# Pairing a minibinder with a β-strand of a transcriptional repressor

The exposed edge of a β-strand poses a chemical problem. Its backbone amides and carbonyls already hydrogen-bond with water, so a binder must replace those bonds while fitting its side chains among the strand's own. Here the strand belongs to a transcriptional repressor from Thermodesulfobacteriota, and the partner is a 66-residue minibinder. All structures and binding outcomes below come from computation, not measurement.

Target sequence: MSGNGYVEEVVRTLRANGMKITPQRVAVLRFLEGNRDHPSVEEIHKAVTRTFPTISLATIYNTLETLEKVGAVRSVYVGTGRRHYDPETRPHDHVVCVRCRRIQDVFPEGRRLARIPRTLKTSFSDLSASVLFQGTCADCGSSSPS

Starting binder: GRRRIEVAPEEMRVRRLPPGSGKVQVIIDLDRLRDRIRPGDTIVPPLDLENILNNPKSPKVTLEQQ

The predicted pose of the binder on its target:
């Protein structure tokens, strides 16, 4: 069972914003807690149907939109045409395997490019930058090991 | 210690994600860098994001100077 308090903290945040807490939303949160696989909406839906067999994709999508609005998850874009979600909301980067599409977190040391200089101004609100590394992971890069 | 490998602007792509947002993604292909990098190397993209955003080969974000 998780010891990091993610579910409890997010529930507290949702209540503070006047948002409803449902068993379906809690199931999504429990699946996301400690999840490093950066699941898509479809993968989250599949996992939650084990507990709620009739839950719709739309309910999962609406839940994730709510979670993103309150800062409980971030969207991760890796070129698959689908959004992936990351419960780790501290700024960081990602690497994706071009063969198997596995996504991993990259936490930078020292200086990094993924920071917007303070002198930049734009008509966009919420300007930010991140880095996506692409490559072939060790498992997919292995030929015949035998 | 550690070696720092600077990535040239020509070795990366930039796109806006999601479309219409202020979020910008810099994409670096590690397979293209394979011969230059070793385990433990730090890969450092250029720090001047303004030049990257104004590159004619990438999506452009309108920037207002102070």
């Amino acid at each position: 069972m998780s010891g990091n308090g993610y579910v409890e903290e997010v529930v507290r945040t949702l209540r503070a914003n006047g948002m409803k807490i449902t068993p379906q939303r809690v199931a999504v949160l429990r699946f996301l807690e400690g999840n490093r696989d950066h699941p898509s909406v479809e993968e989250i839906h599949k996992a939650v149907t084990r507990t709620f067999p009739t839950i719709s994709l739309a309910t999962i999508y609406n839940t994730l939109e709510t979670l993103e609005k309150v800062g409980a998850v971030r969207s991760v874009y890796v070129g698959t045409g689908r959004r992936h979600y990351d419960p780790e909301t501290r700024p960081h980067d990602h690497v994706v395997c071009v063969r198997c599409r596995r996504i991993q977190d990259v936490f930078p040391e020292g200086r990094r490019l993924a920071r917007i200089p303070r002198t930049l101004k734009t008509s966009f609100s919420d300007l930010s930058a991140s880095v996506l590394f692409q490559g072939t992971c060790a498992d997919c890069g292995s030929s015949s090991p035998s | 210690g550690r070696r720092r490998i600077e990535v040239a602007p020509e070795e990366m792509r930039v796109r806006r994600l999601p479309p219409g947002s202020g979020k910008v993604q810099v994409i670096i292909d590690l397979d293209r860098l394979r011969d230059r990098i070793r385990p433990g190397d730090t890969i450092v993209p250029p720090l001047d994001l303004e030049n990257i955003l104004n590159n004619p080969k990438s999506p452009k974000v309108t920037l207002e100077q102070q």

In the starting model, binder G22 through L30, which take in its third strand, pair with target S128 through Q134. Each variant is made from the best design so far and compared with it. Mutations always refer to the binder, and target residues are identified as such.

## K23R

K23, on the pairing strand, only grazes target D126 and S128. If K23R is made, binding is predicted to be better, and the mutation is kept.

The arginine forms a salt bridge with target E68, hydrogen-bonds to the backbone of target S75 and lies against target R74. Its broad guanidinium group offers more hydrogen-bond donors than lysine's amine, which probably outweighs the like charge nearby.

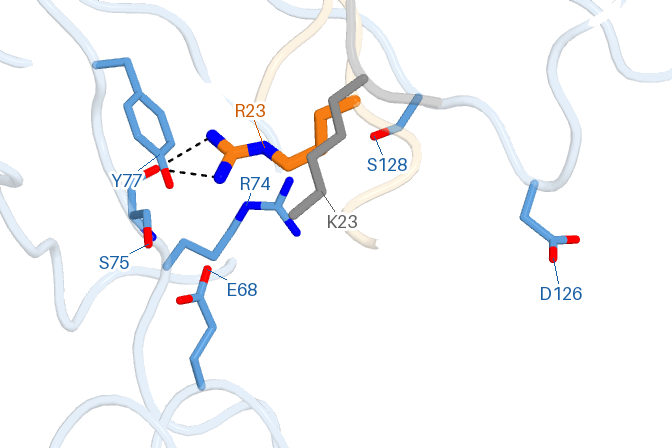
K23R (old side chain gray, new orange) with target E68, R74, S75, Y77, D126 and S128 in blue. Dashes in these pictures mark polar contacts in a single prediction; the description keeps to bonds found in a majority of the models.

## M12V + T42V + Q65P

M12 in the second strand, T42 in the fourth and Q65 in the tail have no lasting target contact. The prediction for this variant is an improvement, and all three mutations are carried forward.

The new residues make no steady contact either. Elsewhere, binder P45 gains target V131, and binder L53 replaces N54 against target L120. Valine suits strands and may steady the fold, but the contacts do not explain the gain.

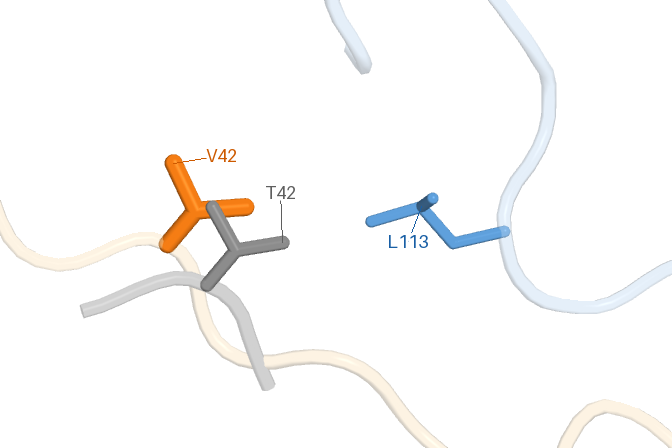
T42V with target L113.

## G22F + R23Y + V24A + L49H

G22 and V24 pair with the target backbone, R23 now touches target S75 and Y77, and L49 in the second helix brushes target A129. This variant is predicted to bind more weakly than the best design so far.

The binder shifts. F22 loses the backbone bond to target S128, Y23 rests on that serine instead, and H49 has no steady contact, while A24 stays paired. The lost hydrogen bonds at positions 22 and 23 are plausible causes.

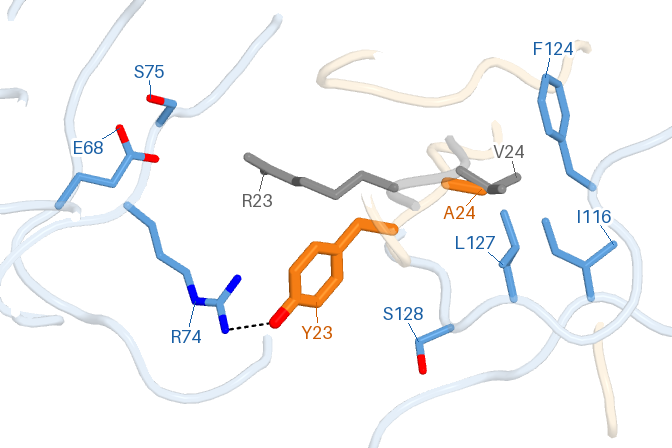
V24A and R23Y with target E68, R74, S75, L127 and S128.

## Q25V + L47M + N54H

Q25 hydrogen-bonds to the backbone of target Y77 and rests on target L132. Loop residue L47 skims target L113 to R115, and helical N54 skims target L120. The predicted effect on binding is neutral, so the variant is not adopted.

V25 keeps the packing but loses the hydrogen bond, and H54 makes no steady contact. M47 lies against target R112 and L113 and forms a backbone bond with target R115. Gains and losses may cancel.

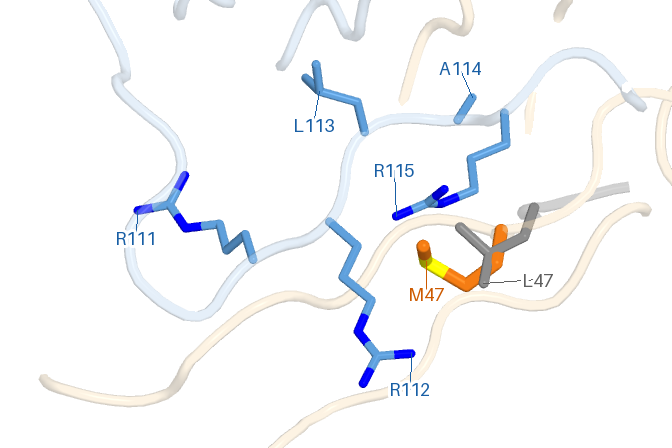
L47M with target R111 to R115.

## V26F + D31M + E50Q + L53F

V26 pairs with target S130 and L132, and D31 in the first helix hydrogen-bonds to target T136. In the second helix, E50 has no steady contact and L53 touches target I116 and L120. As far as predicted binding goes, this combination is highly detrimental.

F26 stays paired and meets target A114 and V131, but M31 loses the hydrogen bonds and F53 loses its packing. Q50 reaches target L120. The lost contacts could be responsible, as could crowding by the ring at position 26.

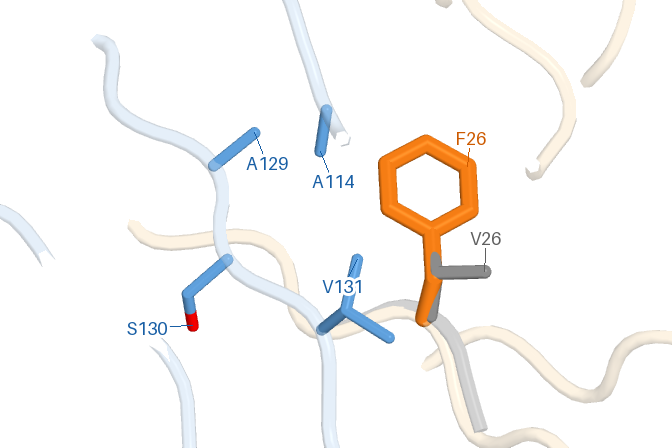
V26F with target A114, A129, S130 and V131.

## R4D + V26P + N54Q

R4, in the first strand, has no steady contact, V26 sits midway along the paired strand, and N54 brushes target L120. With these mutations, binding is expected to be far poorer.

D4 gains a salt bridge with target R111, and Q54 a hydrogen bond to the backbone of target K121. P26, however, loses the bond to target S130. Proline has no amide hydrogen to donate, so interrupted pairing is the likeliest explanation.

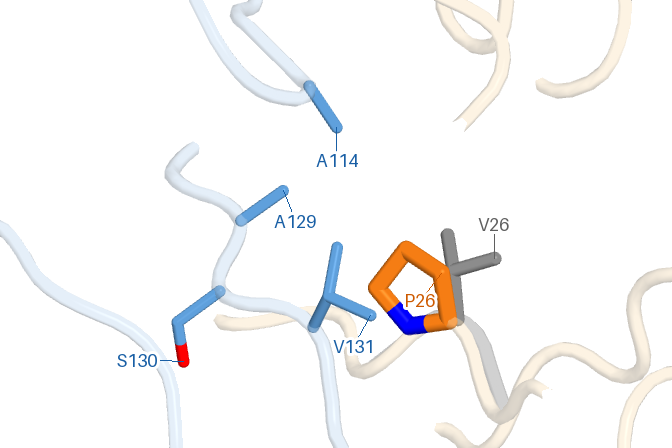
V26P with target A114, A129, S130 and V131.

## G22Y + I28K + L30Y

G22 pairs with target S128. I28 and L30 both pair with target Q134 and rest on target F133, with I28 also touching target V131. The forecast is a major setback.

No reliable bound arrangement emerges, so the new contacts are unknown. Lysine would put a charge against nonpolar side chains, and either tyrosine might be too bulky.

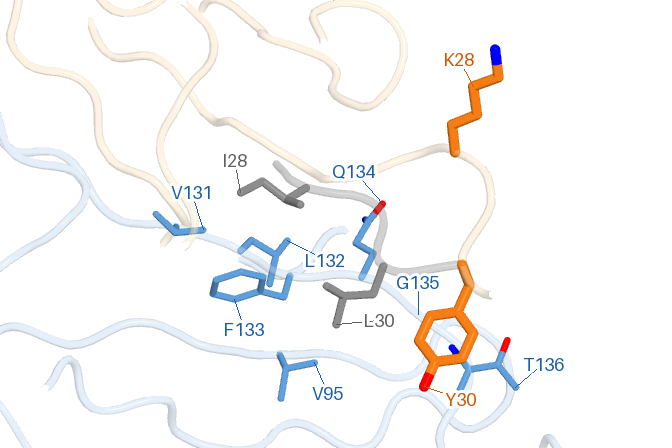
L30Y and I28K, laid onto the earlier design's pose, with target V95 and V131 to T136.

## E50T

E50, in the second helix, has no persistent target contact at this stage. The E50T variant is expected to bind on par with the best design so far, and E50 stays.

Threonine only grazes target P117 and T119. Exchanging one loosely engaged polar residue for another seems to matter little.

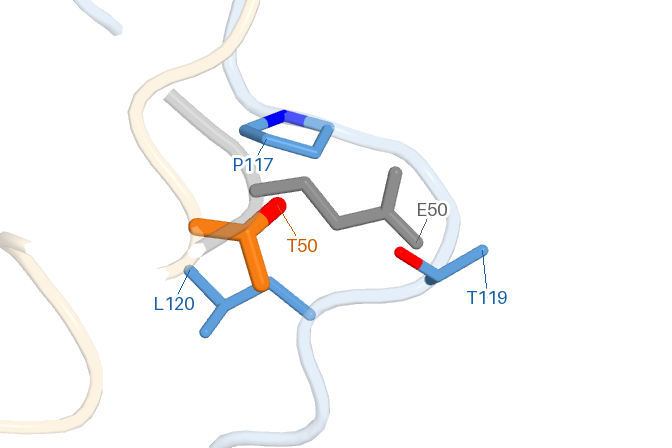
E50T with target P117, T119 and L120.

## R23T + V24I + R36Q

R23 hydrogen-bonds to target S75 and rests on target Y77, V24 pairs with target S128 and S130, and helical R36 has no steady contact. The modelled effect on binding is unfavorable.

I24 preserves the pairing and Q36 remains unengaged. T23 hydrogen-bonds to target S128 instead of S75. Threonine is probably too short to replace arginine's more distant contacts.

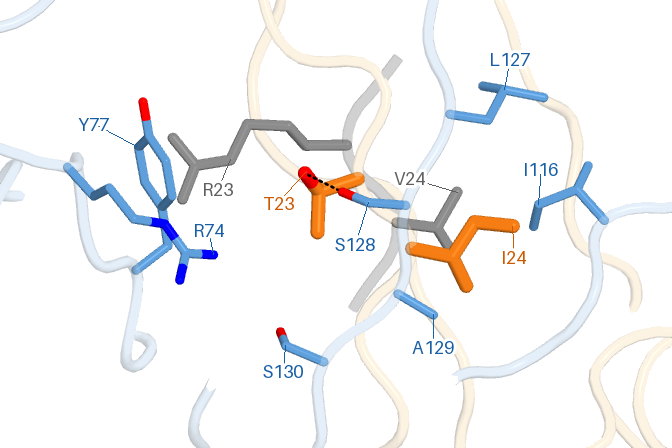
R23T and V24I with target R74, Y77 and L127 to S130.

## R4M + V24T + V44A

V24 pairs with the target strand, while R4 and the fourth-strand residue V44 have no steady contact. For binding, this combination is expected to be severely detrimental.

T24 stays paired and touches target A129, M4 and A44 remain unengaged, and binder P45 loses target V131. These contacts do not explain so large a drop. A hydroxyl may be unwelcome at position 24, or alanine may weaken the binder's fold.

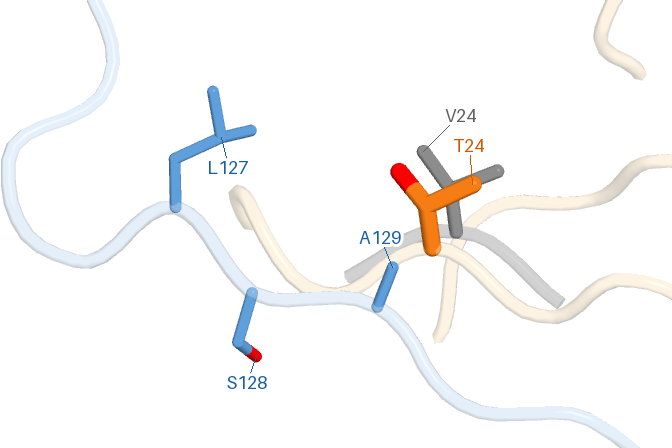
V24T with target L127, S128 and A129.

## P18S + R23T + V42T + N54R

Loop residue P18 and R23 both rest on target Y77, and R23 also bonds to target S75. V42 has no steady contact, and N54 skims target L120. If these mutations are made, binding is predicted to be poorer.

T42 hydrogen-bonds to target E109 and R54 packs against target L120. However, S18 and T23 both leave target Y77, and T23 again bonds to target S128. The repeated decline with R23T suggests that arginine matters, though other mutations accompany it each time.

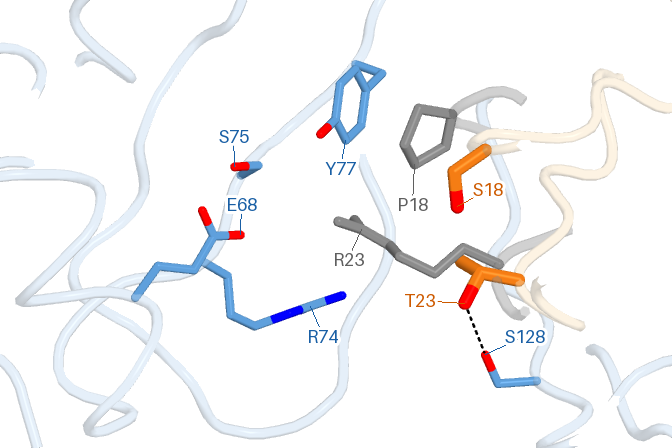
R23T and P18S with target E68, R74, S75, Y77 and S128.

## Q25L + I28W + D31Q + L47F

Q25 and D31 hydrogen-bond to target Y77 and T136, respectively. I28 fits against target V131 and F133, and L47 brushes target L113 to R115. In summary, the models indicate a large setback.

The complex cannot be placed with confidence. Tryptophan may overfill the space that isoleucine occupies, although the other mutations could contribute.

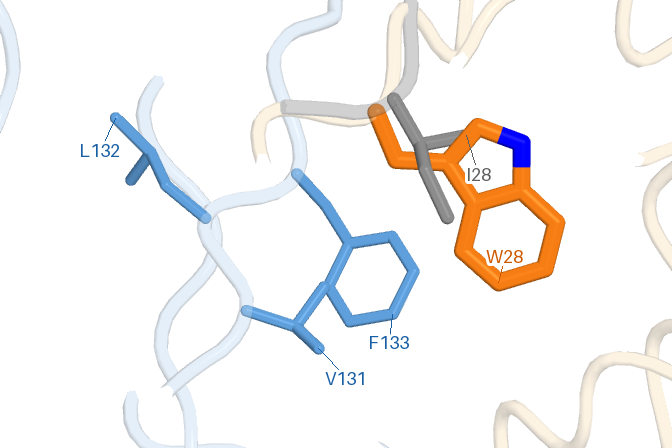
I28W with target V131, L132 and F133.

## I28E + L30F + L47D

I28 and L30 cover target F133, and L47 lightly touches the target loop around A114. This variant is predicted to bind far more weakly than the best design so far.

Again no dependable binding geometry appears. Burying a carboxylate at position 28 would be costly. Lysine, tryptophan and glutamate there all accompany this result, which suggests a need for a medium-sized nonpolar residue, though none is tested alone.

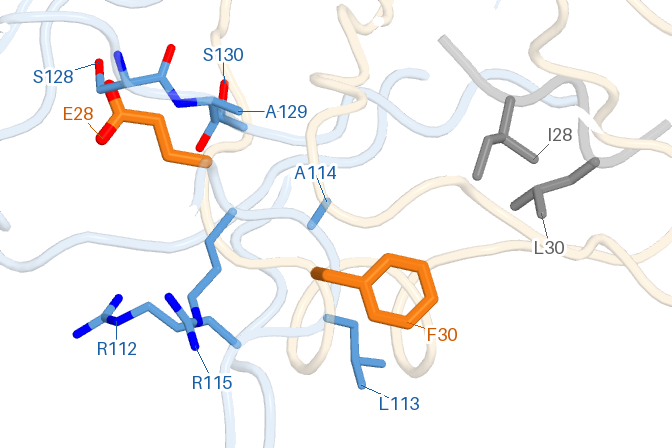
I28E and L30F, laid onto the earlier design's pose, with target R112 to R115 and S128 to S130.

## R2P + P46G + S58N + L63D

R2, near the N terminus, forms a salt bridge with target E109. Loop residues P46 and S58 and fifth-strand L63 have no steady contact. The computed effect on binding is favorable, and all four mutations are retained.

None of the new residues holds a contact, but the binder shifts. Binder V24, V26 and D31 gain packing on target L127, I116 and T136, respectively, while the salt bridge and some other packing disappear. Glycine's flexibility may let the binder settle differently, but no single mutation can be credited.

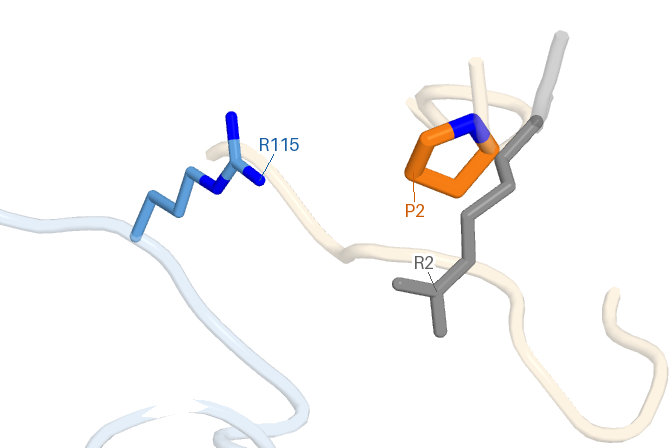
R2P, with the old binder laid onto the new pose, and target R115.

## V42G + I43F + E64R

In the shifted complex, V42 rests on target R115, and I43 pairs with the backbone of target L113 and R115. E64, in the tail, touches target Y77 and hydrogen-bonds to the backbone of target G81. As far as binding goes, the variant is predicted to be strongly detrimental.

The binder moves again. G42 and R64 lose their contacts, and F43 loses its backbone bonds. Glycine is a poor strand former and, together with the bulky ring, may undo this second stretch of pairing.

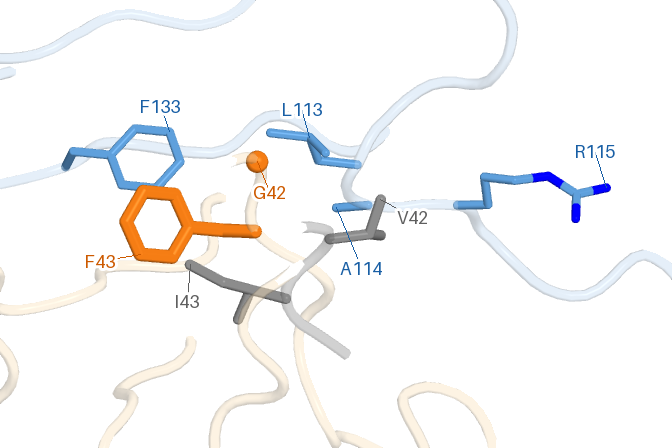
I43F and V42G with target L113, A114, R115 and F133.

## V24T + V42I + I43Y + E64T

V24 now packs against target L127 and A129, V42 and I43 line the target loop at R115, and E64 reaches target Y77 and G81. With these mutations, binding is expected to be much poorer.

No convincing complex results. V24T and an aromatic residue at position 43 have each appeared in another steep decline, so both are suspects.

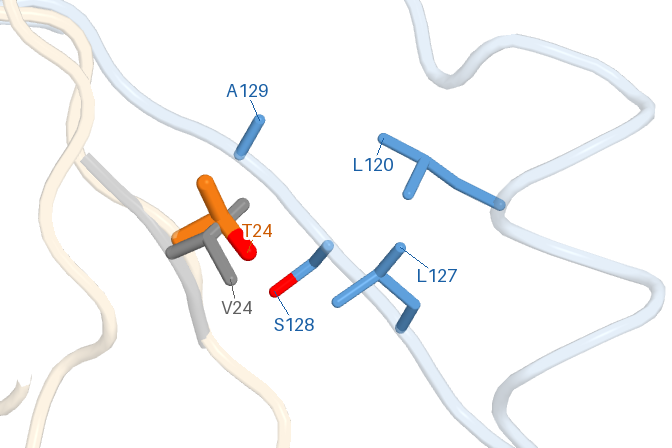
V24T with target L120, L127, S128 and A129.

## R23K + L30A + D31H + E50K

R23 bonds to target S75, L30 rests on target F133, and D31 bonds to target T136. E50 now touches target L120 and hydrogen-bonds to the backbone of target K121. The predicted verdict is a substantial setback.

A30 and H31 keep most of the earlier contacts, but K23 merely grazes target S128 and K50 loses the hydrogen bond. Reversing the beneficial K23R probably contributes, and alanine offers less nonpolar surface than leucine.

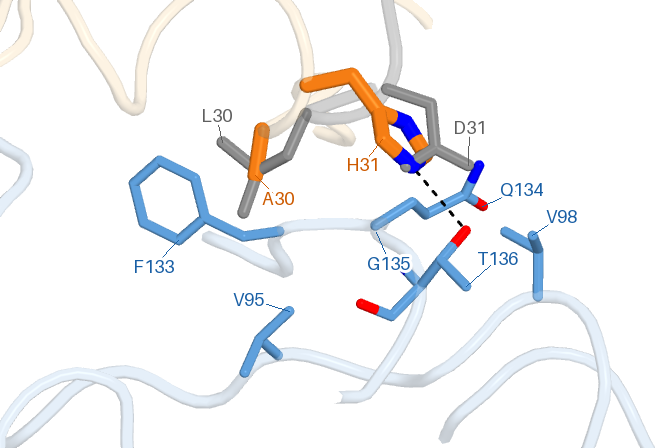
D31H and L30A with target V95, V98 and F133 to T136.

## R23A + I27Q + D31K

R23 and D31 hydrogen-bond to target S75 and T136 at opposite ends of the paired stretch. Between them, I27 rests on target Q134. This variant is expected to bind far more weakly than the best design so far.

Its position on the target is uncertain. Alanine cannot make arginine's side-chain bonds, and lysine reverses aspartate's charge, so both ends may lose their hold.

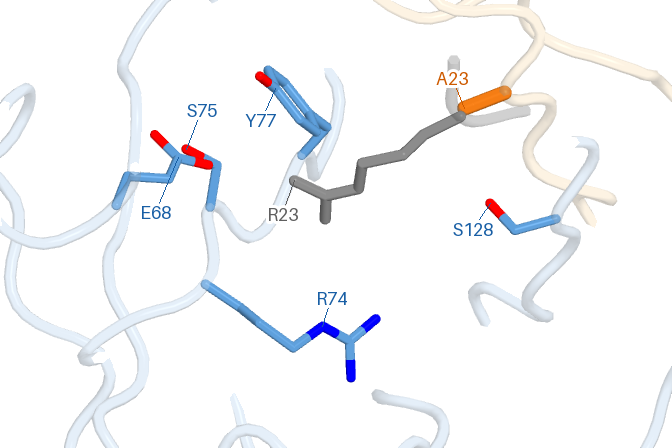
R23A with target E68, R74, S75, Y77 and S128.

## V26Y

V26 pairs with target S130 and L132 and packs against target I116. The predicted effect of V26Y is sharply detrimental.

Tyrosine keeps the backbone bonds and touches target A114, A129 and V131 instead of I116. The binder shifts, and its V24, D31 and V42 all lose packing. This single mutation suggests that a ring here pushes the surrounding interface out of place, consistent with the V26F variant.

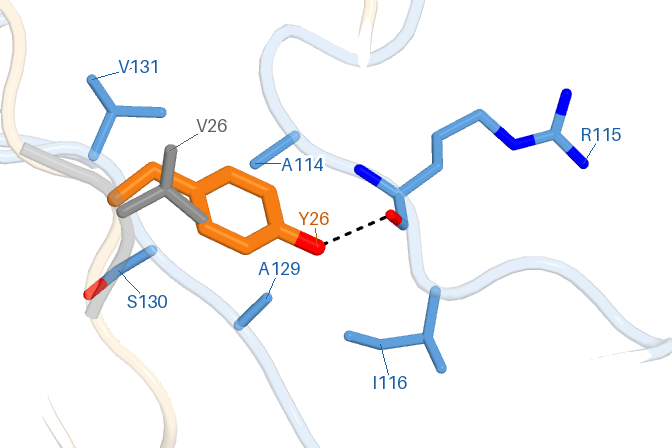
V26Y with target A114 to I116 and A129 to V131.

## What the target wants from a binder

The best design overall carries R2P + M12V + K23R + T42V + P46G + S58N + L63D + Q65P. It is predicted to bind far better than the starting design, with a confidently modelled interface.

Final binder: GPRRIEVAPEEVRVRRLPPGSGRVQVIIDLDRLRDRIRPGDVIVPGLDLENILNNPKNPKVTDEPQ

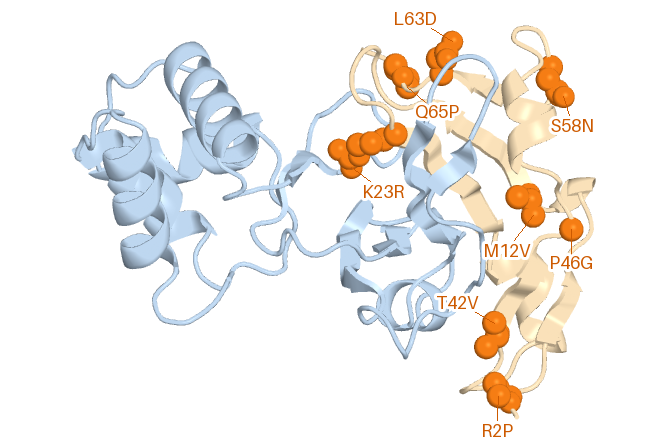
The final complex, with the target pale blue, the binder pale orange and side chains that differ from the start as orange spheres.

The predictions favor unbroken backbone pairing of binder positions 22 to 30 with target S128 to Q134, supported by a second stretch where binder I43 meets target L113 and R115. They favor compact nonpolar side chains along these strands: valine at 24, 26 and 42, isoleucine at 28 and 43, and leucine at 30. At the ends of the main stretch, they prefer arginine at 23 to reach target S75 and aspartate at 31 to bond with target T136. Binder position 50 accepts threonine in the earlier arrangement, and positions 25, 47 and 54 tolerate some change together.

The clearest evidence, from single mutations, is for arginine over lysine at 23 and against tyrosine at 26. Combined mutations also argue against proline within the pairing strand, threonine at 24, charge at 28, and aromatic rings at 28, 30 and 43. The models favor side chains that fill the available space while leaving the backbones aligned.